A minibinder against a bacterial Roadblock/LC7 domain protein

A phenylalanine on a helix near the N-terminus marked the site on this target, a bacterial Roadblock/LC7 domain-containing protein. Charged residues flanked its ring, and the C-terminal tail supplied another stretch of the surface. All structures and binding outcomes here were computed, and none came from an assay.

Target sequence: MKLHPEAEAFCREKLGGLIDRCEGAYGAILSTIDGNELTAATQRELPTSRIAAMSSSLVALGETMAREARQQACKFVIVENSDGYAVTMRITPRLVLTSFAGKQANLGMLLSSSRATADVIASSVKTS

Starting binder, 64 residues: SAEDYDMDDPELRRNLANFFRELKEEYGLDYEAAARVAADIMGADEDEAEFYQRLMDLAEEVIQ

Predicted complex (target, then binder):
């Protein structure tokens, strides 16, 4: 799956908004649940194609763990690292959003900004 | 994909209509381009012709 140019422009702008509004955020990647990168907004060089594949695996494991623990839906997969955070989340049946921020960032802000960005992209196709 | 969405769902149709207005007003897209954007976000394959046509019809209704 690839985005048409207009869709890529729309999504990339929304990812850029995440970076602009969330202090310390430096990357956001939109990808498919199958692990294919669609578009990205970055302030640092990132292996976005490989991260998209990793994000697919993280979501799959997070969703499986939530079901096994009877915790219903998986909302976020959070990786807290020595020098920052990665957050990945499924935002539609086919789309995954992964965001990165440095260690100075506020995790709560990263989560809320990531959710807001996900909602902006996904609310256009939200069902009842 | 088309299996994930009910194009007869009033909430979905309302959300899509609002999205198409945004795409016209903020991005200047014609109805064909707007439908492509929605299709991509919904993960529609190019061979889902009926689903894509439903998006085109709604986009044309809103953007014209």
């Amino acid at each position: 799956m690839k985005l048409h140019p207009e869709a890529e422009a729309f999504c990339r702008e929304k990812l850029g908004g995440l970076i602009d509004r969330c202090e310390g955020a430096y990357g956001a990647i939109l990808s498919t649940i199958d692990g294919n990168e669609l578009t990205a907004a970055t302030q640092r060089e990132l292996p976005t194609s490989r991260i998209a594949a990793m994000s697919s695996s993280l979501v799959a494991l997070g969703e499986t763990m939530a079901r096994e623990a009877r915790q219903q839906a998986c909302k976020f997969v959070i990786v807290e690292n020595s020098d920052g955070y990665a957050v990945t989340m499924r935002i539609t049946p086919r789309l995954v959003l992964t965001s990165f921020a440095g260690k100075q960032a506020n995790l709560g802000m990263l989560l809320s900004s990531s959710r807001a960005t996900a909602d902006v992209i996904a609310s256009s196709v939200k069902t009842s | 994909s088309a299996e994930d969405y009910d194009m007869d769902d009033p909430e979905l149709r309302r959300n899509l209509a609002n999205f198409f207005r945004e795409l016209k007003e903020e991005y200047g897209l014609d109805y064909e381009a707007a439908a492509r954007v929605a299709a991509d976000i919904m993960g529609a394959d190019e061979d889902e012709a009926e689903f894509y046509q439903r998006l085109m019809d709604l986009a044309e209704e809103v953007i014209q």

The binder's first helix ran from the target's tail to that phenylalanine, Phe10, while its second helix covered the target's N-terminal residues and reached target Val125. Each trial applied one or more swaps to the working design, the best binder predicted up to that point.

Trial 1 made p.Arg36Ser, and the result was expected to be a much weaker binder. From the second helix, the arginine had rested against target His4 and formed a salt bridge with target Glu6. Serine kept only the histidine contact, so losing the charge pair was the likely cost.

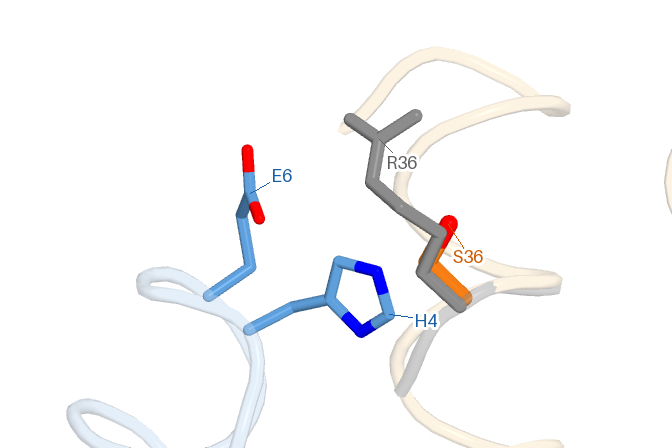
The p.Arg36Ser swap, with the old side chain gray, the new one orange, and target His4 and Glu6 blue. In every panel, a dashed line is a polar contact in that particular model; some don't hold up in repeat predictions, and the text doesn't count them.

Trial 2 paired p.Asp4Ala with p.Glu11Tyr, giving what was expected to be a far weaker binder. Binder Asp4 had leaned on target Pro93, while binder Glu11 had lain along target Thr127 and Ser128, hydrogen bonding to the latter's backbone. The variant could not be placed reliably, and neither swap could be blamed alone.

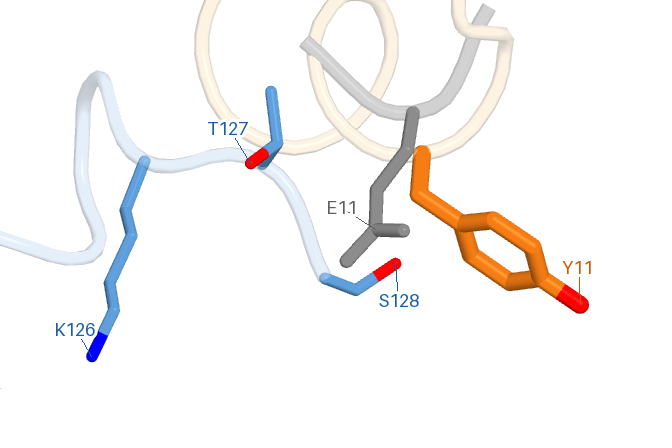
The p.Glu11Tyr swap beside target Lys126, Thr127 and Ser128.

With p.Ser1Gly in trial 3, the design was expected to bind about as well as before. Serine and glycine alike only grazed target Arg94, so there was little to lose, and the serine stayed.

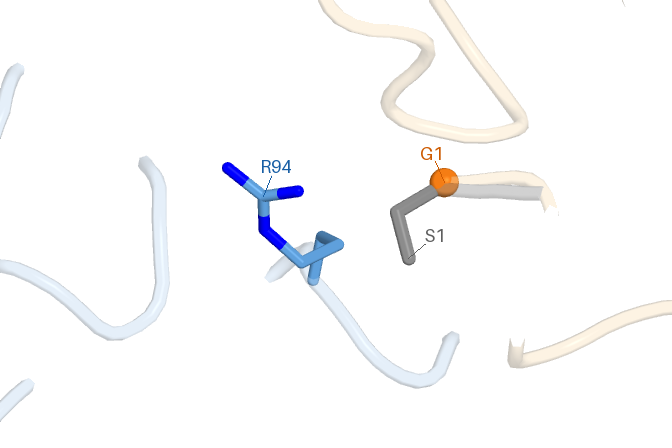
The p.Ser1Gly swap near target Arg94.

Trial 4 introduced p.Val37Leu, and a much weaker binder was expected. The valine, on the second helix, had sat against target Glu6 and Ala7, whereas leucine met target Ala7 and Phe10. Both side chains are hydrophobic, which suggested that the longer one fitted poorly between the helices.

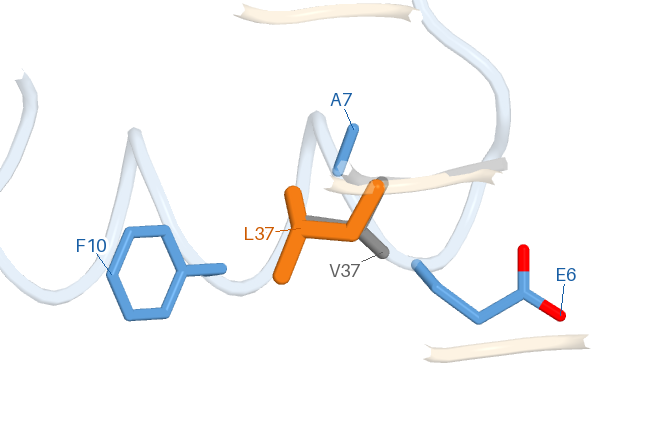
The p.Val37Leu swap with target Glu6, Ala7 and Phe10.

The combination of p.Asp9Tyr and p.Phe19Thr in trial 5 was expected to be a far weaker binder. Binder Asp9 had hydrogen bonded to target Ser128, and binder Phe19, on the first helix, had touched target Phe10 and Ser124. No dependable arrangement emerged to show what either replacement did.

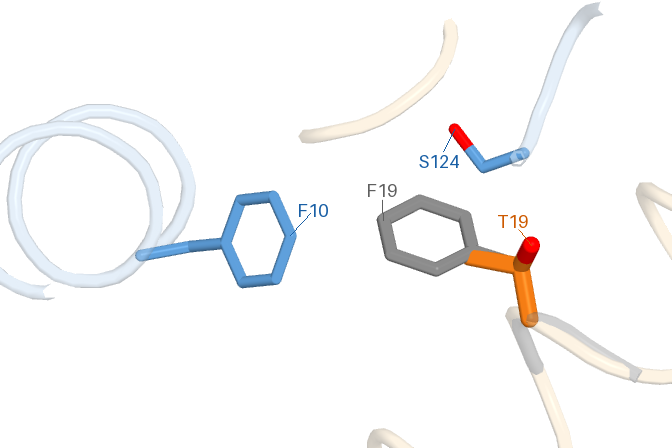
The p.Phe19Thr swap laid onto the earlier design's pose, with target Phe10 and Ser124.

Trial 6 brought together p.Phe19Leu, p.Glu22Asp and p.Met42Phe, and was expected to yield a much weaker binder. Besides altering position 19, it shortened the acid that had paired with target Lys14 and put a rigid ring where flexible methionine had met target Val125. Any of these might have hurt, but the modelled complex was too uncertain to say.

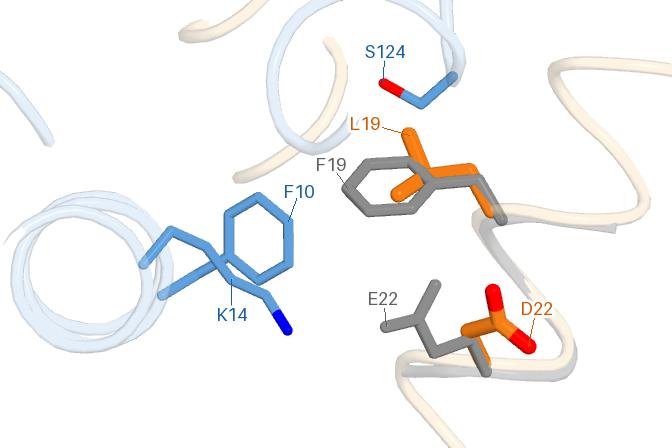
The p.Phe19Leu and p.Glu22Asp swaps laid onto the earlier design's pose, with target Phe10, Lys14 and Ser124.

From p.Leu16Trp and p.Met42Val, in trial 7, a far weaker binder was expected. Binder Leu16 had shared a backbone-to-backbone hydrogen bond with target Ser124, and so close an approach may have left no room for tryptophan. The valine also removed the methionine that had met target Val125. Without a trustworthy placement, both explanations remained guesses.

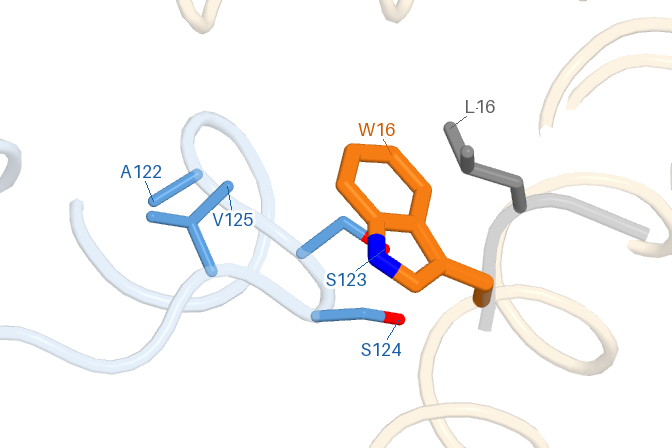
The p.Leu16Trp swap beside target Ala122, Ser123, Ser124 and Val125.

Trial 8 combined p.Phe19Gly with p.Asp45Glu, and this variant was expected to be a stronger binder. Glycine gave up the ring's contact with target Phe10 and only brushed target Ser124. In a binder loop, Glu45 formed a salt bridge with target Arg94, where the aspartate had had no stable partner. Binder Val37 now reached target Phe10 and binder Tyr5 reached target Pro93, although binder Asp9 lost its hydrogen bonds to target Ser128. Removing the ring may have let the binder settle differently. Both swaps entered the working design.

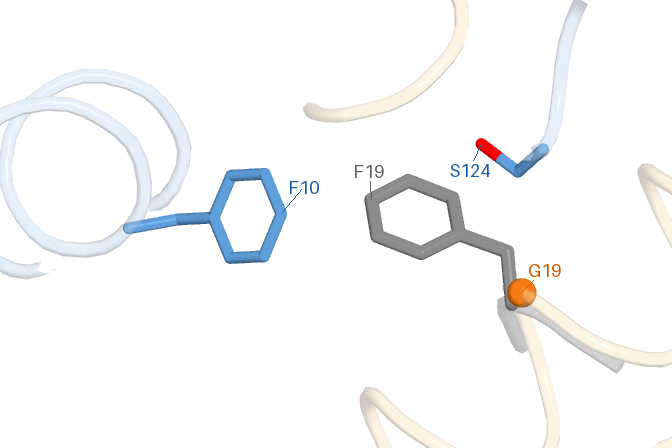
The p.Phe19Gly swap with target Phe10 and Ser124.

In trial 9, p.Leu16Gln, p.Tyr27Arg and p.Glu32Lys together were expected to make a much weaker binder. Binder Leu16 had supplied the backbone bond to target Ser124, binder Tyr27 had lain against target Phe10 and Glu13, and binder Glu32 had made no lasting contact. The new complex was not modelled with confidence, leaving the cause open.

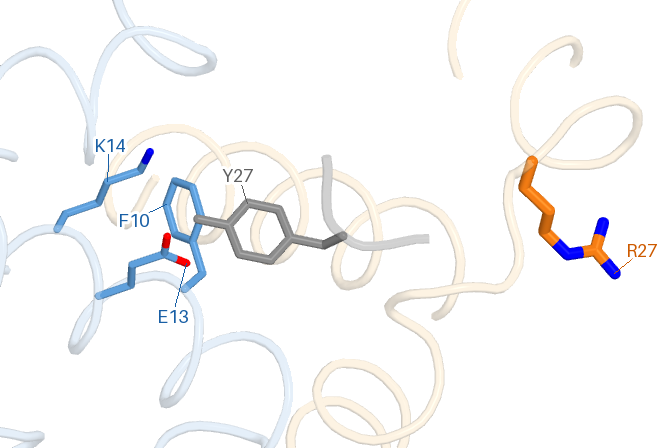
The p.Tyr27Arg swap laid onto the earlier design's pose, with target Phe10, Glu13 and Lys14.

Trial 10 made p.Val37Asn, for which the expectation was a far weaker binder. Valine had by then been touching target Glu6, Ala7 and Phe10, and asparagine kept only Ala7. Binder Glu11 also lost its hydrogen bonds to target Ser128. A polar amide probably suited this largely nonpolar spot poorly.

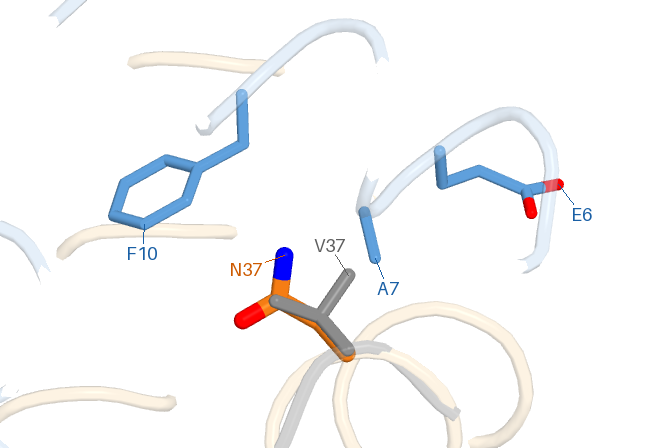
The p.Val37Asn swap with target Glu6, Ala7 and Phe10.

Carrying p.Asp9Ala and p.Val37Glu, the trial 11 variant was expected to be a much weaker binder. Binder Asp9 had merely skimmed target Thr127, so suspicion fell on position 37, where a negative charge would lie beside target Glu6 and Phe10. The swaps were not separated, however, and no reliable structure supported that reading.

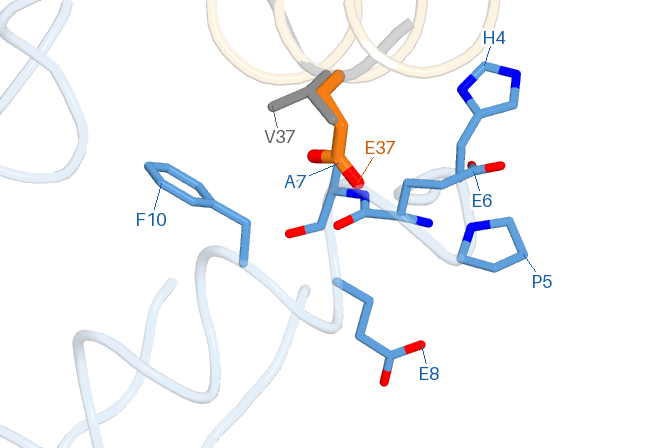
The p.Val37Glu swap laid onto the earlier design's pose, with target residues including Glu6, Ala7 and Phe10.

Trial 12 made the reversion p.Glu45Asp, and predicted binding was essentially unchanged. Aspartate now formed the salt bridge to target Arg94 just as glutamate had, which pointed to the glycine at binder position 19 as the source of the gain in trial 8. The working design kept Glu45.

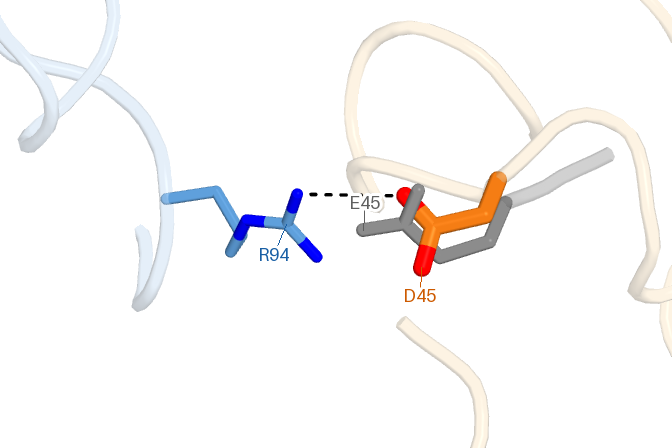
The p.Glu45Asp swap beside target Arg94.

After p.Ala38Val in trial 13, the design was expected to be a stronger binder. The alanine, on the second helix, had made no consistent contact, while valine lightly touched target Ser124 and Val125. Binder Glu11 lost its hydrogen bond to the backbone of target Ser128. Valine may have filled a small gap, though such faint contacts hardly explained the gain. The swap was carried forward.

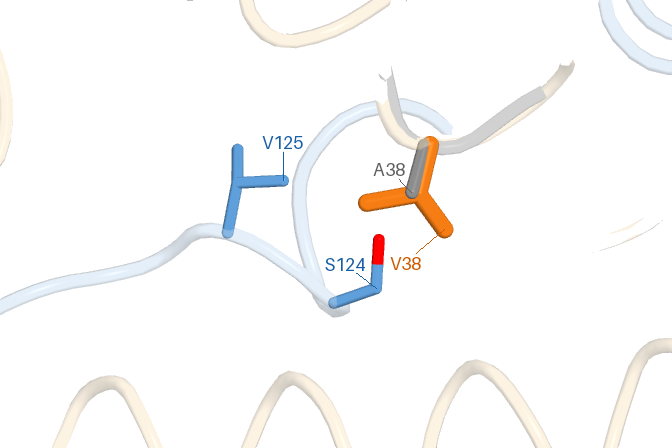
The p.Ala38Val swap with target Ser124 and Val125.

Trial 14 joined p.Tyr27Val to p.Met42Phe, and a far weaker binder was expected. The tyrosine had covered target Phe10 and Glu13 and hydrogen bonded to target Glu13 and Lys14, a reach that valine lacks. Phenylalanine again displaced the methionine next to target Val125. The variant's position was too doubtful to apportion the loss.

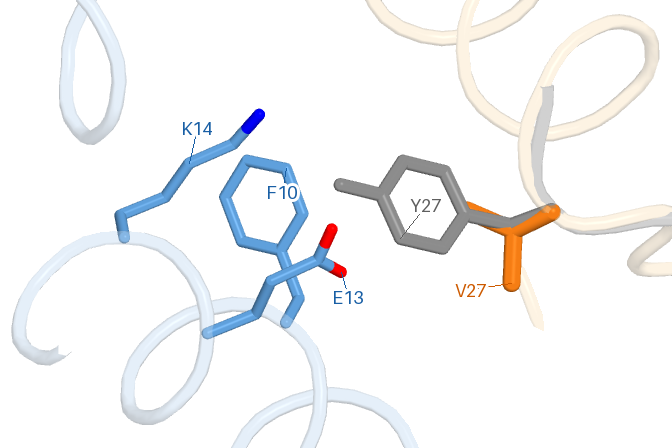
The p.Tyr27Val swap laid onto the earlier design's pose, with target Phe10, Glu13 and Lys14.

On its own, p.Tyr27Ile in trial 15 was expected to give a much weaker binder. Isoleucine still met target Phe10 but lost the contacts with target Glu13 and Lys14, suggesting that hydrophobic contact alone was insufficient here. Farther off, binder Ser1, Glu3 and Asp4 lost their polar links to target Arg94.

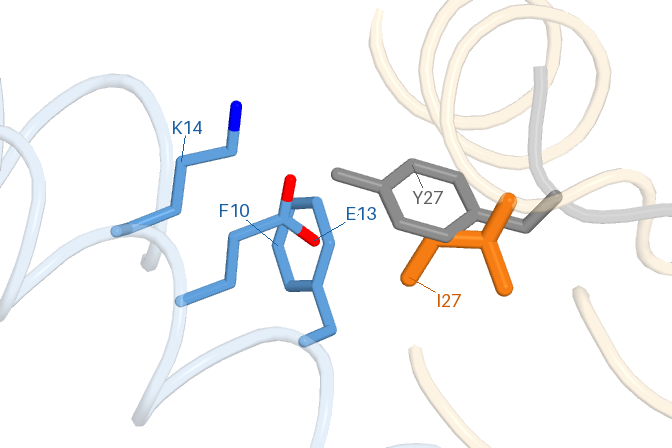
The p.Tyr27Ile swap with target Phe10, Glu13 and Lys14.

Trial 16 brought in p.Tyr27Arg, p.Ala44Val and p.Leu58Tyr, and the outcome was expected to be a stronger binder. Like tyrosine, arginine lay against target Phe10, but it formed a salt bridge with target Glu13 and hydrogen bonded to the backbone of target Ala9. Binder positions 44, in a loop, and 58, in the third helix, had no persistent target contact before or after, and binder Glu45 lost its bridge to target Arg94. Arginine was the plausible contributor, though it was never tested alone and had fared badly with different companions in trial 9. All three swaps joined the working design.

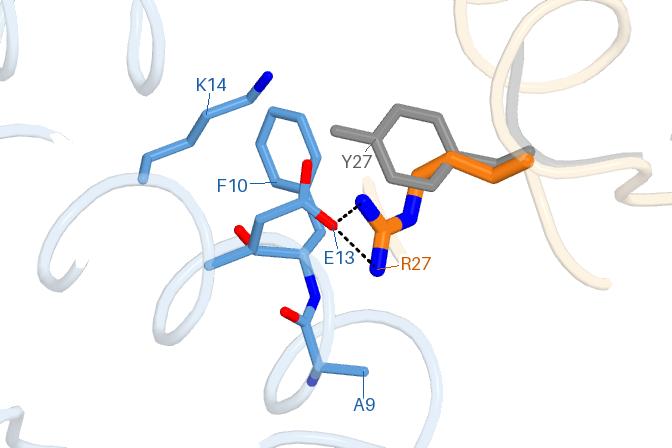
The p.Tyr27Arg swap with target Ala9, Phe10, Glu13 and Lys14.

With p.Leu23Thr and p.Arg27Val, trial 17 was expected to produce a far weaker binder. Both old side chains had reached target Phe10 from the first helix, and neither shorter replacement held on to the target, so the arginine's polar bonds went too. New contacts from binder Arg36 to target Glu6 and from binder Glu46 to target His4 apparently did not compensate.

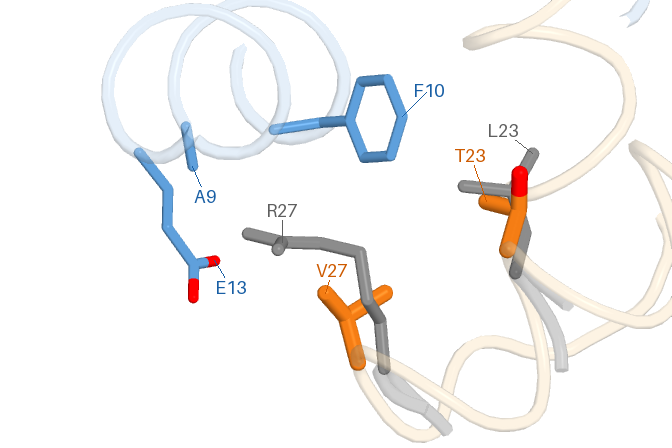
The p.Arg27Val and p.Leu23Thr swaps with target Ala9, Phe10 and Glu13.

Trial 18 made p.Glu46Asp, which was expected to leave binding much the same. The loop glutamate had only just reached target His4, and the shorter aspartate found no regular partner, while binder Glu45 regained its bridge to target Arg94. The swap was not kept.

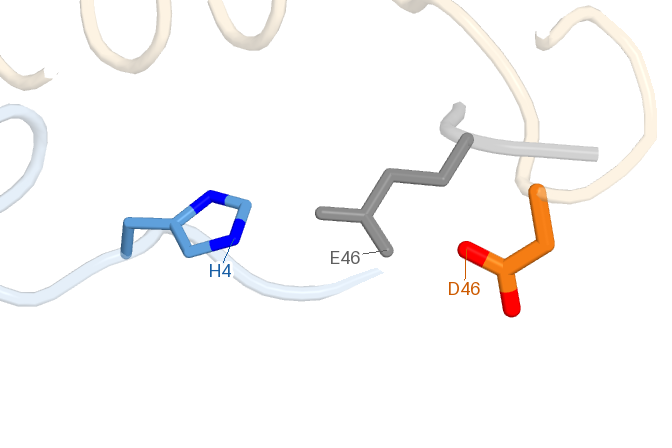
The p.Glu46Asp swap near target His4.

The best design overall was that of trial 16, which carried p.Phe19Gly, p.Tyr27Arg, p.Ala38Val, p.Ala44Val, p.Asp45Glu and p.Leu58Tyr. It was expected to be a far stronger binder than the start, and its interface was modelled with confidence.

Final binder: SAEDYDMDDPELRRNLANGFRELKEERGLDYEAAARVVADIMGVEEDEAEFYQRLMDYAEEVIQ

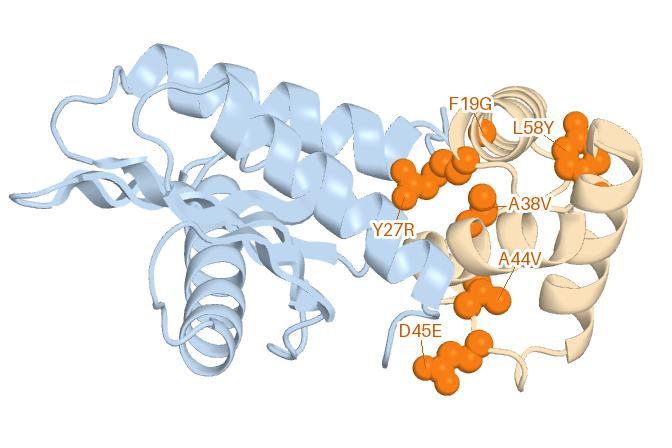
The whole final complex, with the target pale blue, the binder pale orange and the side chains that differ from the start as orange spheres.

Taken together, the predictions favored a binder that surrounded target Phe10 and Val125 with nonpolar side chains, supplied here by binder Leu23, Val37, Ile41 and Met42. Position 37 did best as a compact valine, with both a longer and a polar replacement faring badly. Glycine was preferred to phenylalanine at binder position 19, and valine to alanine at 38. Around this core, the predictions favored long side chains able to bond with the target's acids: binder Arg36 for target Glu6, and arginine or tyrosine at binder position 27 to span target Phe10 and Glu13. Short side chains at those two positions were the ones to avoid.

The rest of the modelled interface came largely from binder Asp40, hydrogen bonded to target His4, and from binder Tyr5, Leu12, Asn15 and Leu16 along the target's tail, although none of these was varied alone. Every variant that altered binder Leu16 or Met42 was predicted to bind far more weakly, always alongside other swaps, which argued for caution there. Small changes at binder positions 1, 45 and 46 made little predicted difference.